Biochemist: The target is a gammaproteobacterial protein of the S-(hydroxymethyl)glutathione synthase superfamily, and the binder is a 78-residue minibinder.

Target sequence: MKGSCLCGAIQYEVNQFSGNIYQCHCKLCRVQGGSSSNSGAIVPLNDLVWIKGQPKTWVKDTGFTSSFCDNCGAPVPNRLRGLEYFWVPVGCLDGDSFKVVANIYLDSKASWSTVSSDGDCYEQRPEIDELISMLIGGRHA

Starting binder sequence: GGEEEEAELEDEELSKIANALFGIQMDLMHRLEKAEERAAAGEDPEGAMAEFYAAKRIFDEIDEILDEIIERRIELRQ

Backbone model:
């Protein structure tokens, strides 16, 4: 499955994508995405191939990381800190047959937002192993 | 043999530890943001900054541990 920034300067491909995504409702993710949540996937490093361009990365003094295209501002994948996984902004993928399997940090949800209860709902978060398993592994079999 | 199986088991354990540490860093980032908001609002600014620096120190120590885990996992694959 291919992904890109808005202007096409950064292009990548995600192989063996599960189709499972999550939404994070924390304040940091709402600000980064400019929305009610930020929708992401987690994929093994070997499943993501950069085709064109190089991300720019900004790290907040508190550790929050944002990778983006410096020409158009669109988010692009970034490596999860210290892990062998990429975070992928799913709105930038060339596909739309995704399933939201988790909503995290609902204790910080915007009051104007409504969340479907189809996926698992967390006031904060599950264990990270569990989240990764939901997003990568035995999925919608 | 058994040495390769031991390396694979250690790599899996290190992966689980790294995932747990990443989760703790997520929790710490939220504490840091709340402390910054309190300080900016003038709500006990000395206490808020003390909380900020305490959480930041722990966050940075976890970064160092994650770097060591990454280096060890690279060694196990050689």
């Amino acid at each position: 499955m291919k992904g890109s920034c808005l202007c096409g300067a950064i292009q990548y491909e995600v192989n063996q994508f599960s189709g499972n995504i999550y939404q994070c409702h924390c304040k940091l993710c709402r600000v980064q995405g400019g929305s009610s949540s930020n929708s992401g996937a987690i994929v093994p490093l070997n499943d993501l191939v950069w085709i064109k361009g190089q991300p720019k990365t900004w790290v907040k003094d508190t550790g929050f990381t944002s990778s983006f295209c410096d020409n158009c501002g669109a988010p692009v994948p970034n490596r999860l800190r210290g892990l062998e996984y990429f975070w992928v902004p799913v709105g930038c993928l060339d596909g739309d047959s995704f399933k939201v399997v988790a909503n995290i940090y609902l204790d910080s949800k915007a009051s104007w937002s409504t969340v479907s209860s189809d996926g698992d709902c967390y006031e904060q978060r599950p264990e990270i192993d569990e989240l990764i398993s939901m997003l990568i592994g035995g999925r919608h079999a | 043999g058994g040495e390769e199986e031991e390396a694979e088991l250690e790599d899996e354990e290190l992966s689980k530890i790294a995932n747990a540490l990443f989760g703790i860093q997520m929790d710490l980032m939220h504490r840091l943001e709340k402390a910054e908001e309190r300080a900016a609002a003038g709500e006990d600014p000395e206490g808020a900054m003390a909380e900020f620096y305490a959480a930041k120190r722990i966050f940075d120590e976890i970064d160092e541990i994650l770097d060591e885990i990454i280096e060890r996992r690279i060694e196990l694959r050689q």

Where do they meet?

Structural biologist: Two binder helices cover a largely loop-built site. It includes the target's Cys26 and Leu28, Lys60 to Phe64, Arg79 to Tyr85, Tyr105, and Arg125 to Ile132. All structures and binding effects here are computed from modelled interfaces, not measured. Each candidate is built on and compared with the best design so far, the reference.

Biochemist: Consider the binder's Glu8 to Ala. Does it raise, lower or preserve binding?

Structural biologist: Raises it, by prediction, so Ala8 enters the reference. Neither side chain at this first-helix position keeps contact with the target. Elsewhere, binder Met29 gains target Thr62 and binder Asp27 loses its hydrogen bond to target Tyr105, but these shifts don't clearly explain the result.

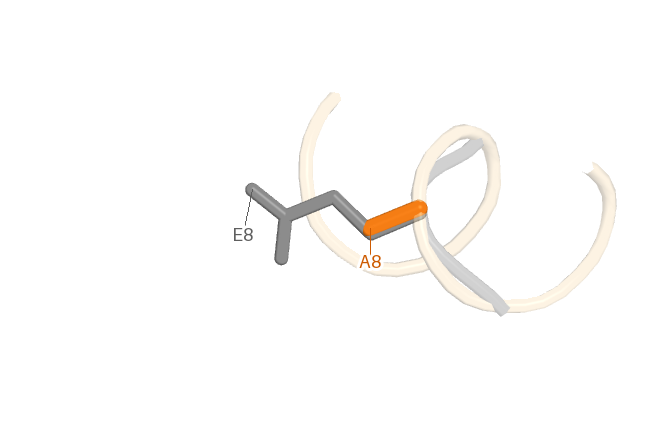
Binder Glu8 to Ala, with the old side chain gray, the new one orange, and no target residue, otherwise blue, near enough to draw. Each close-up shows one of several predicted models, with close polar atoms joined by dashes; a bond that most other predictions lack is treated as absent in the text.

Biochemist: Is Phe22 to Leu with Leu32 to Gln a gain or a loss?

Structural biologist: A large predicted loss. In the first helix, Phe22 nestles among the target's Leu80, Arg81, Leu83 and Ile128, while leucine reaches only Leu83. Gln32 touches target Thr62 as Leu32 does, so suspicion falls on the missing ring.

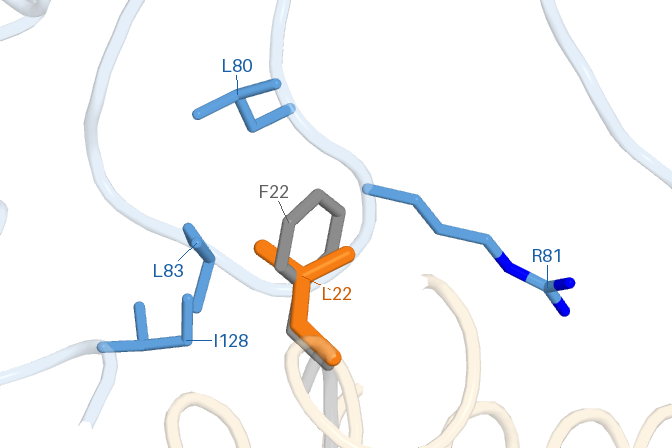
Binder Phe22 to Leu beside target Leu80, Arg81, Leu83 and Ile128.

Biochemist: How does Phe59 to Trp change affinity?

Structural biologist: The prediction lowers it. From the second helix, Phe59 lies against target Gly63 and Arg81. Tryptophan keeps Gly63 but trades Arg81 for Thr62, suggesting that the larger ring cannot sit the same way.

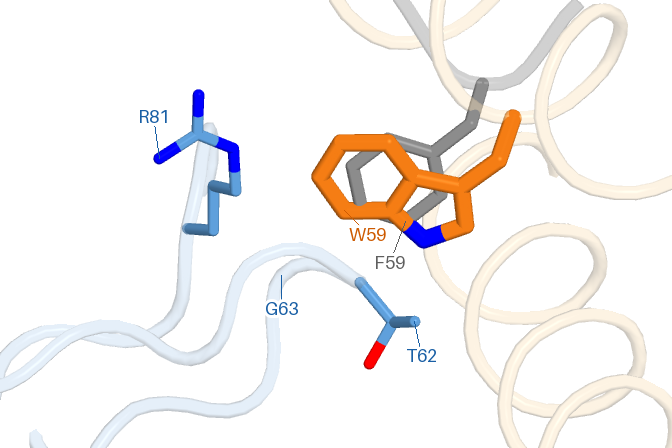
Binder Phe59 to Trp with target Thr62, Gly63 and Arg81.

Biochemist: Take His30 to Ile with Glu33 to Met. Is binding raised, lowered or preserved?

Structural biologist: Preserved, in the model, so the reference stays. Isoleucine keeps histidine's contacts with target Cys26 and Tyr105. Methionine gives up the salt bridge to target Lys60 and the hydrogen bond to Thr62, resting against Lys27 and Leu28. New packing, or a new salt bridge from binder Glu37 to target Lys27, may compensate.

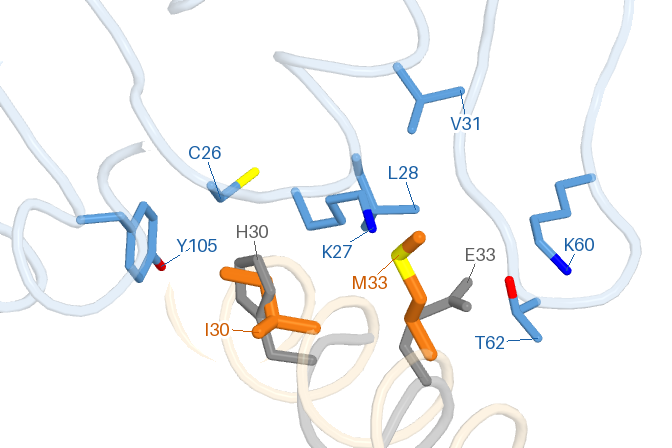
Binder His30 to Ile and Glu33 to Met near target Cys26, Lys27, Leu28, Lys60, Thr62 and Tyr105.

Biochemist: Gain or loss for Phe52 to Asp with Asp63 to Glu?

Structural biologist: A computed loss. Both lie in the second helix. Glu63 preserves the salt bridge to target Arg81, whereas Asp52 loses the ring's contact with target Thr62. That makes position 52 the likelier cause, though the pair doesn't isolate it.

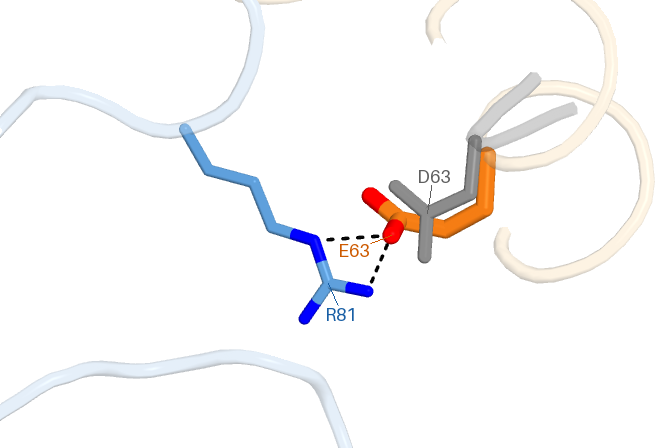
Binder Asp63 to Glu beside target Arg81.

Biochemist: What does Arg77 to Ala do to affinity?

Structural biologist: It is expected to lower it. Arg77, at the end of the second helix, forms a salt bridge with target Glu84. Alanine has neither the charge nor the reach, so this peripheral pairing appears to matter.

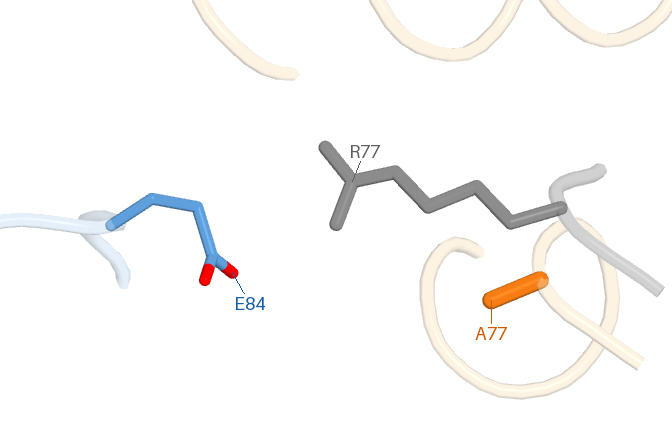
Binder Arg77 to Ala beside target Glu84.

Biochemist: Consider Ala18 to Val. Does binding rise, fall or hold?

Structural biologist: It falls in the model. Ala18, in the first helix, just grazes target Gly82 and Leu83. Valine presses against Gly82, while binder Phe22 loses target Arg81. Extra bulk here may disturb the fit nearby.

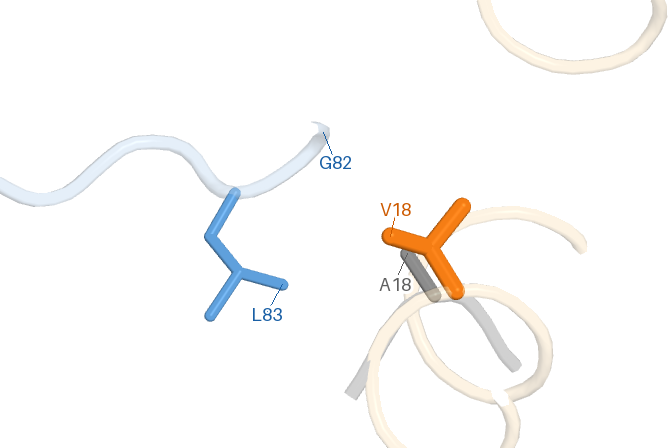
Binder Ala18 to Val with target Gly82 and Leu83.

Biochemist: Is Met29 to Asp a gain or a loss, in your view?

Structural biologist: Seemingly a loss, as computed. Met29 extends from the first helix across target Thr62, Gly63 and Phe64. Aspartate touches Leu28 and hydrogen-bonds to Thr62 but leaves Gly63 and Phe64. That bond probably cannot repay the lost nonpolar contact and the cost of partly burying a charge.

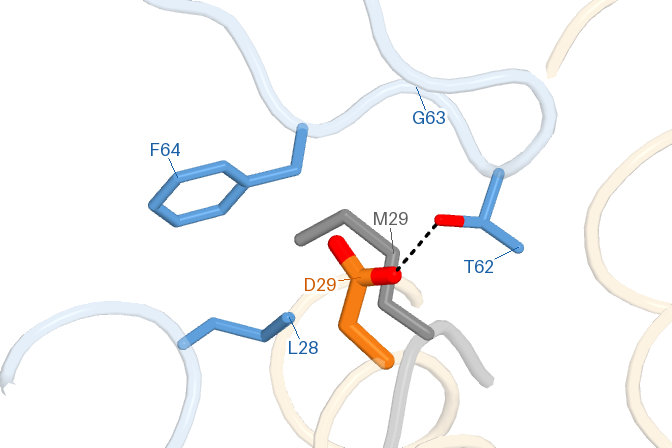
Binder Met29 to Asp among target Leu28, Thr62, Gly63 and Phe64.

Biochemist: How does Phe22 to Leu alone change affinity?

Structural biologist: It sharply lowers predicted affinity. Again leucine keeps target Leu83 and loses Leu80, Arg81 and Ile128. This substitution is therefore enough for a large loss without Gln32. Being hydrophobic evidently isn't sufficient, and the pocket seems to need the ring's breadth.

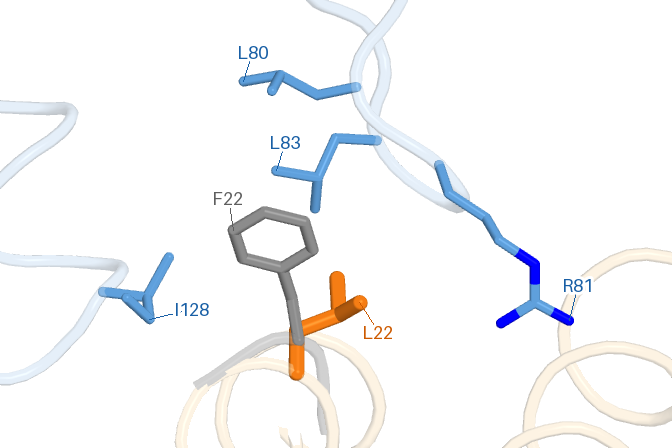
Binder Phe22 to Leu with target Leu80, Arg81, Leu83 and Ile128.

Biochemist: Take His30 to Phe with Leu32 to Lys. Do they raise, lower or preserve binding?

Structural biologist: They raise it, by prediction, and both join Ala8 in the reference. Phe30 keeps target Cys26 and Tyr105 and adds Leu28, a good match for a nonpolar ring. Lys32 still lies against target Thr62 and now hydrogen-bonds to its backbone. Either or both could be responsible.

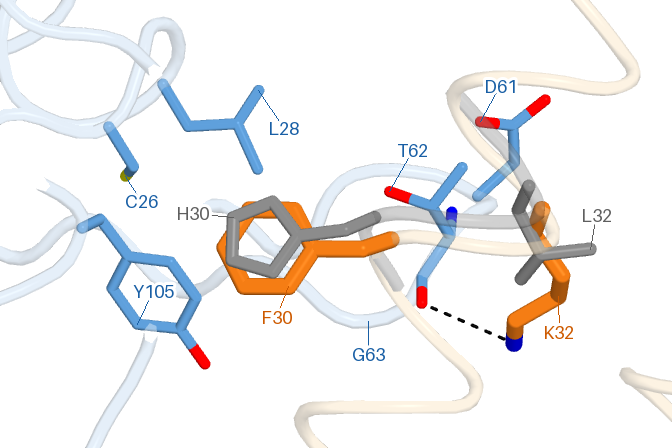
Binder His30 to Phe and Leu32 to Lys near target Cys26, Leu28, Thr62 and Tyr105.

Biochemist: Is Met29 to Leu a gain or a loss?

Structural biologist: Neither; the model calls it a wash, and Met29 stays. In this reference, methionine touches target Leu28, Thr62 and Phe64. Leucine exchanges Leu28 for Gly63 and keeps the others, so a similarly sized hydrophobic group apparently serves.

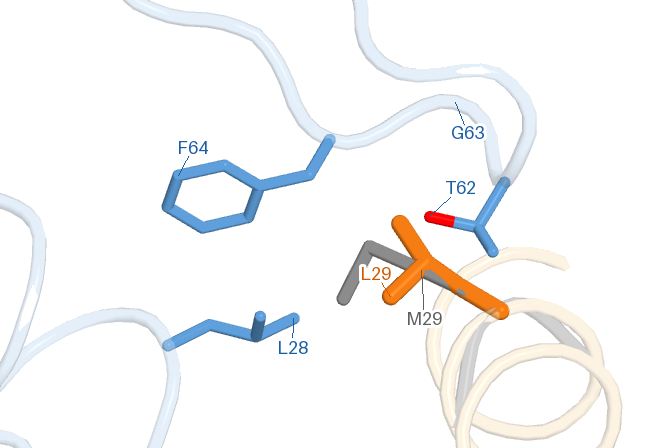
Binder Met29 to Leu among target Leu28, Thr62, Gly63 and Phe64.

Biochemist: How do Lys32 to Ile and Phe59 to Ile together change affinity?

Structural biologist: They are predicted to lower it. Ile32 touches target Thr62, but its side chain cannot hydrogen-bond. Ile59 abandons target Gly63 and Arg81 for Thr62, losing Arg81 just as tryptophan does. The two effects can't be separated here.

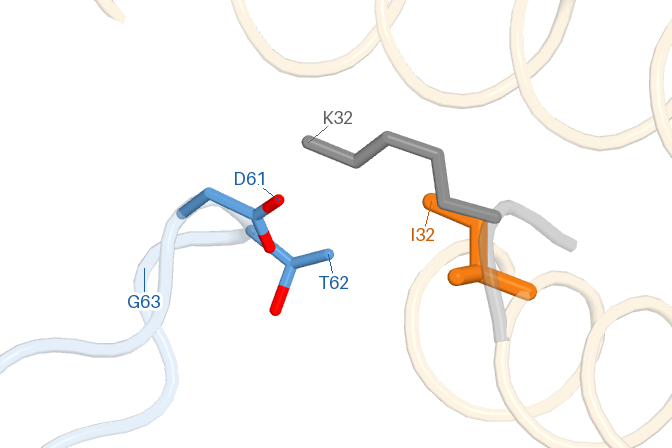
Binder Lys32 to Ile beside target Asp61, Thr62 and Gly63.

Biochemist: Consider Met26 to Gln with Lys32 to Met. Is binding stronger, weaker or unchanged?

Structural biologist: About unchanged in the prediction, so neither is kept. Gln26 loses methionine's contacts with target Tyr105 and Arg125. Met32 stays against target Thr62 without the hydrogen bond, and binder Phe52 gains Thr62. Unless the effects offset each other, neither Met26's packing nor Lys32's bond is essential.

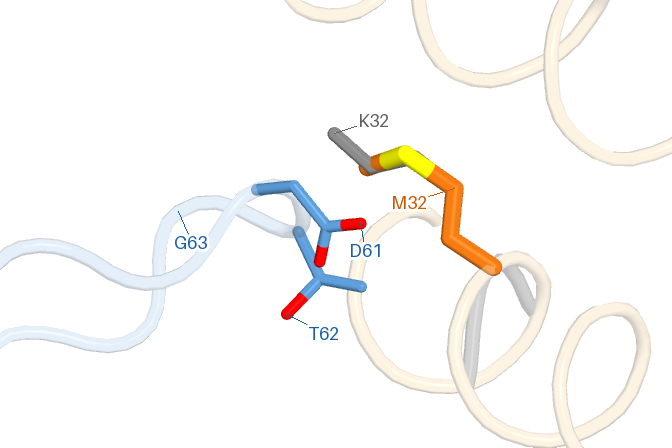
Binder Lys32 to Met beside target Asp61, Thr62 and Gly63.

Biochemist: Gain or loss for Lys16 to Tyr?

Structural biologist: A computed wash, leaving the reference as it is. Lys16, in the first helix, only brushes target Asp129. Tyrosine makes fuller contact, but laying a ring against a carboxylate at the rim probably offers little.

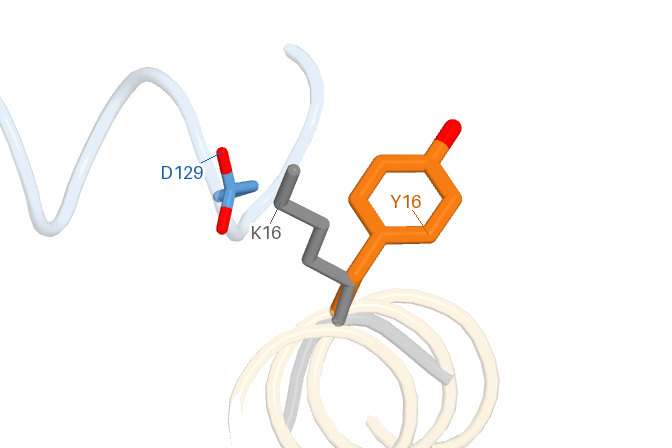
Binder Lys16 to Tyr beside target Asp129.

Biochemist: How does Met29 to Lys change affinity?

Structural biologist: It lowers it greatly in the model. Lysine loses target Leu28, Thr62 and Phe64 and touches only Gly63. The binder's Phe22 and Phe59 also lose target Arg81. Lysine has the length, but its charge seems unsuited to this patch.

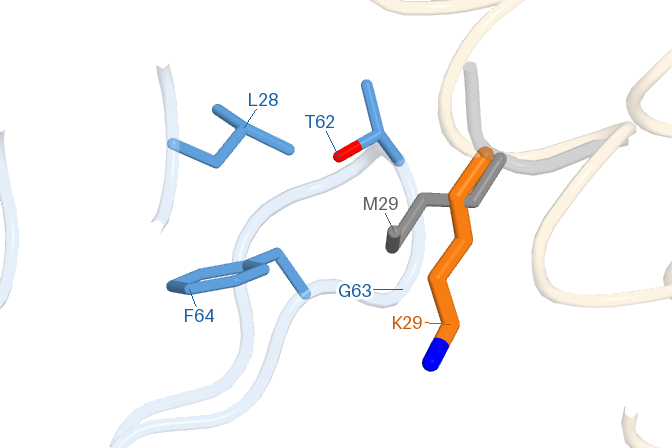
Binder Met29 to Lys among target Leu28, Thr62, Gly63 and Phe64.

Biochemist: Take Met29 to Asn with Phe52 to Tyr. Does binding rise, fall or hold?

Structural biologist: Predicted binding falls steeply. Asn29 retains only target Leu28, and neighboring binder Phe30 loses target Cys26 and Leu28. Tyr52 touches target Thr62 in place of Asp61. The result fits a nonpolar preference at 29, though tyrosine may contribute.

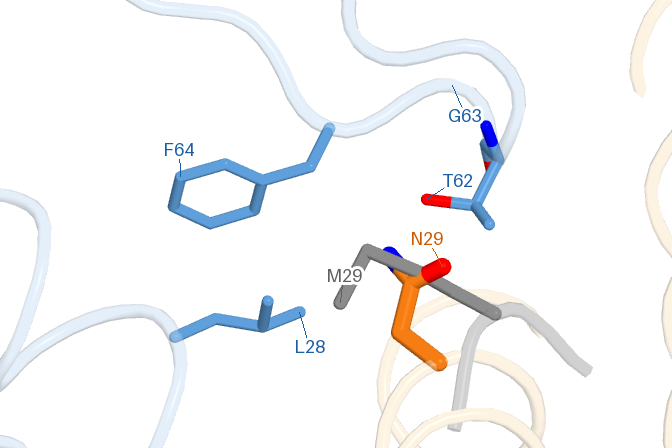
Binder Met29 to Asn among target Leu28, Thr62, Gly63 and Phe64.

Biochemist: Is Asp27 to Arg with Glu33 to Ser a gain or a loss?

Structural biologist: A large loss, as modelled. Asp27's salt bridge with target Arg125 gives way to neighboring positive charges. Ser33 loses the bonds to target Lys60 and Thr62 and hardly reaches Leu28. Since Met33 is tolerated in its pairing without those bonds, I suspect repulsion at 27, lost bulk at 33, or both.

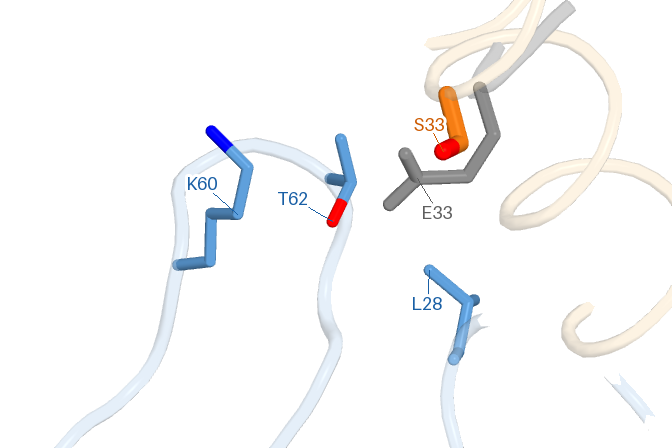
Binder Glu33 to Ser near target Leu28, Lys60 and Thr62.

Biochemist: What does Ala18 to His do to affinity?

Structural biologist: The model lowers it. Histidine goes beyond alanine's light touch, meeting target Gly82 and Leu83 and hydrogen-bonding to Arg81's backbone. However, binder Phe59 loses target Gly63, and binder Leu66 loses target Gly82. As with valine, added bulk seems to cost contacts elsewhere.

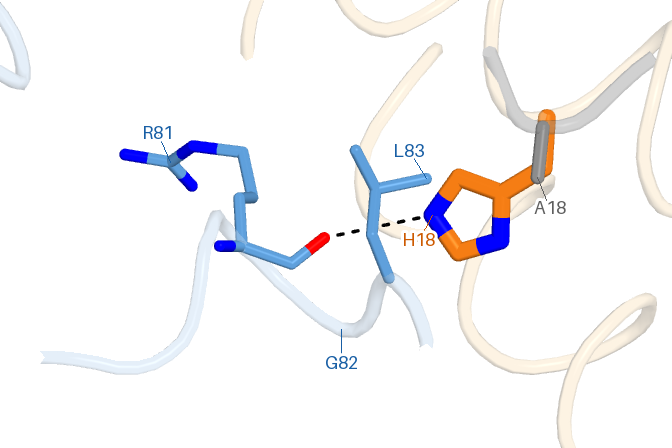
Binder Ala18 to His with target Arg81, Gly82 and Leu83.

Biochemist: Consider Met29 to Ser with Phe30 to Tyr. Do they raise, lower or preserve binding?

Structural biologist: They lower it markedly, by prediction. Ser29 hydrogen-bonds to the backbone of target Thr62 but leaves Leu28 and Phe64. Tyr30 loses target Cys26 and Leu28, merely skimming Tyr105, Asp107, Ser108 and Gln124. Both give up nonpolar packing, so either could drive the loss.

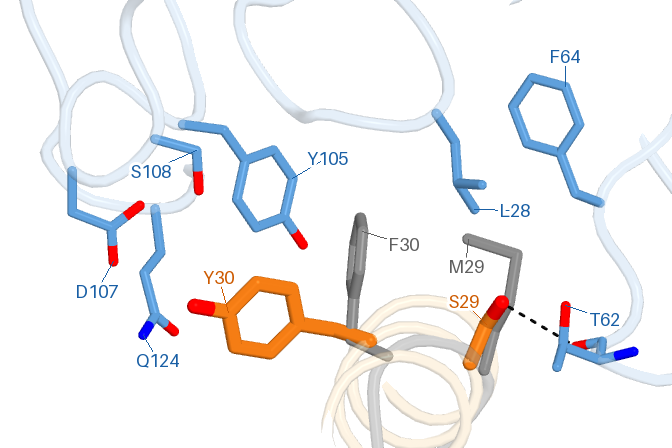
Binder Met29 to Ser and Phe30 to Tyr near target Leu28, Thr62, Phe64, Tyr105, Asp107, Ser108 and Gln124.

Biochemist: Which design comes out best overall?

Structural biologist: The one carrying Glu8 to Ala, His30 to Phe and Leu32 to Lys. It is predicted to bind far better than the start, with a confidently modelled interface.

Final binder sequence: GGEEEEAALEDEELSKIANALFGIQMDLMFRKEKAEERAAAGEDPEGAMAEFYAAKRIFDEIDEILDEIIERRIELRQ

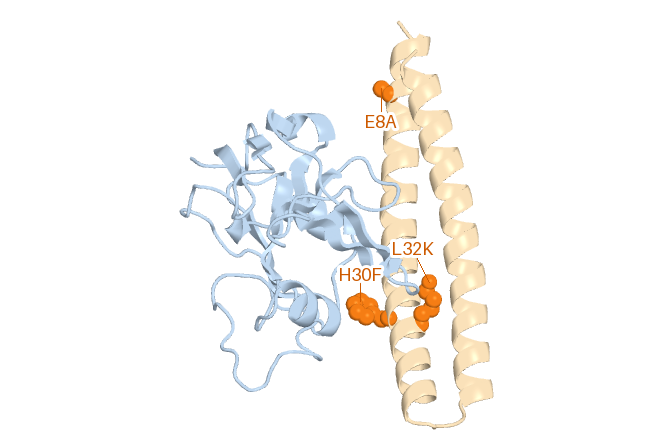
The final complex, with the target pale blue, the binder pale orange, and side chains that differ from the start as orange spheres.

Biochemist: So what does this target want from a binder?

Structural biologist: The predictions favor well-fitted nonpolar side chains with complementary charges around them. The clearest needs are binder Phe22, in the target's Leu80, Arg81, Leu83 and Ile128 pocket, and methionine or leucine at binder position 29, against target Thr62 and Phe64. Phenylalanine also suits binder position 59, by target Gly63 and Arg81, and position 30, by target Cys26, Leu28 and Tyr105, although the evidence at 30 comes only from paired substitutions.

They favor keeping binder Arg77 opposite target Glu84 and, less certainly, Asp27 opposite target Arg125. Binder Asn19, Asp63 and Arg73 also pair with target Asp129, Arg81 and Glu84 respectively, but their individual worth is untested. Binder positions 16, 26 and 32 look more forgiving, and 33 appears to accept glutamate or methionine.

They disfavor leucine at 22, polar or charged residues at 29, tryptophan at 59, and enlarging Ala18. A new hydrogen bond is a poor bargain here when it displaces good packing.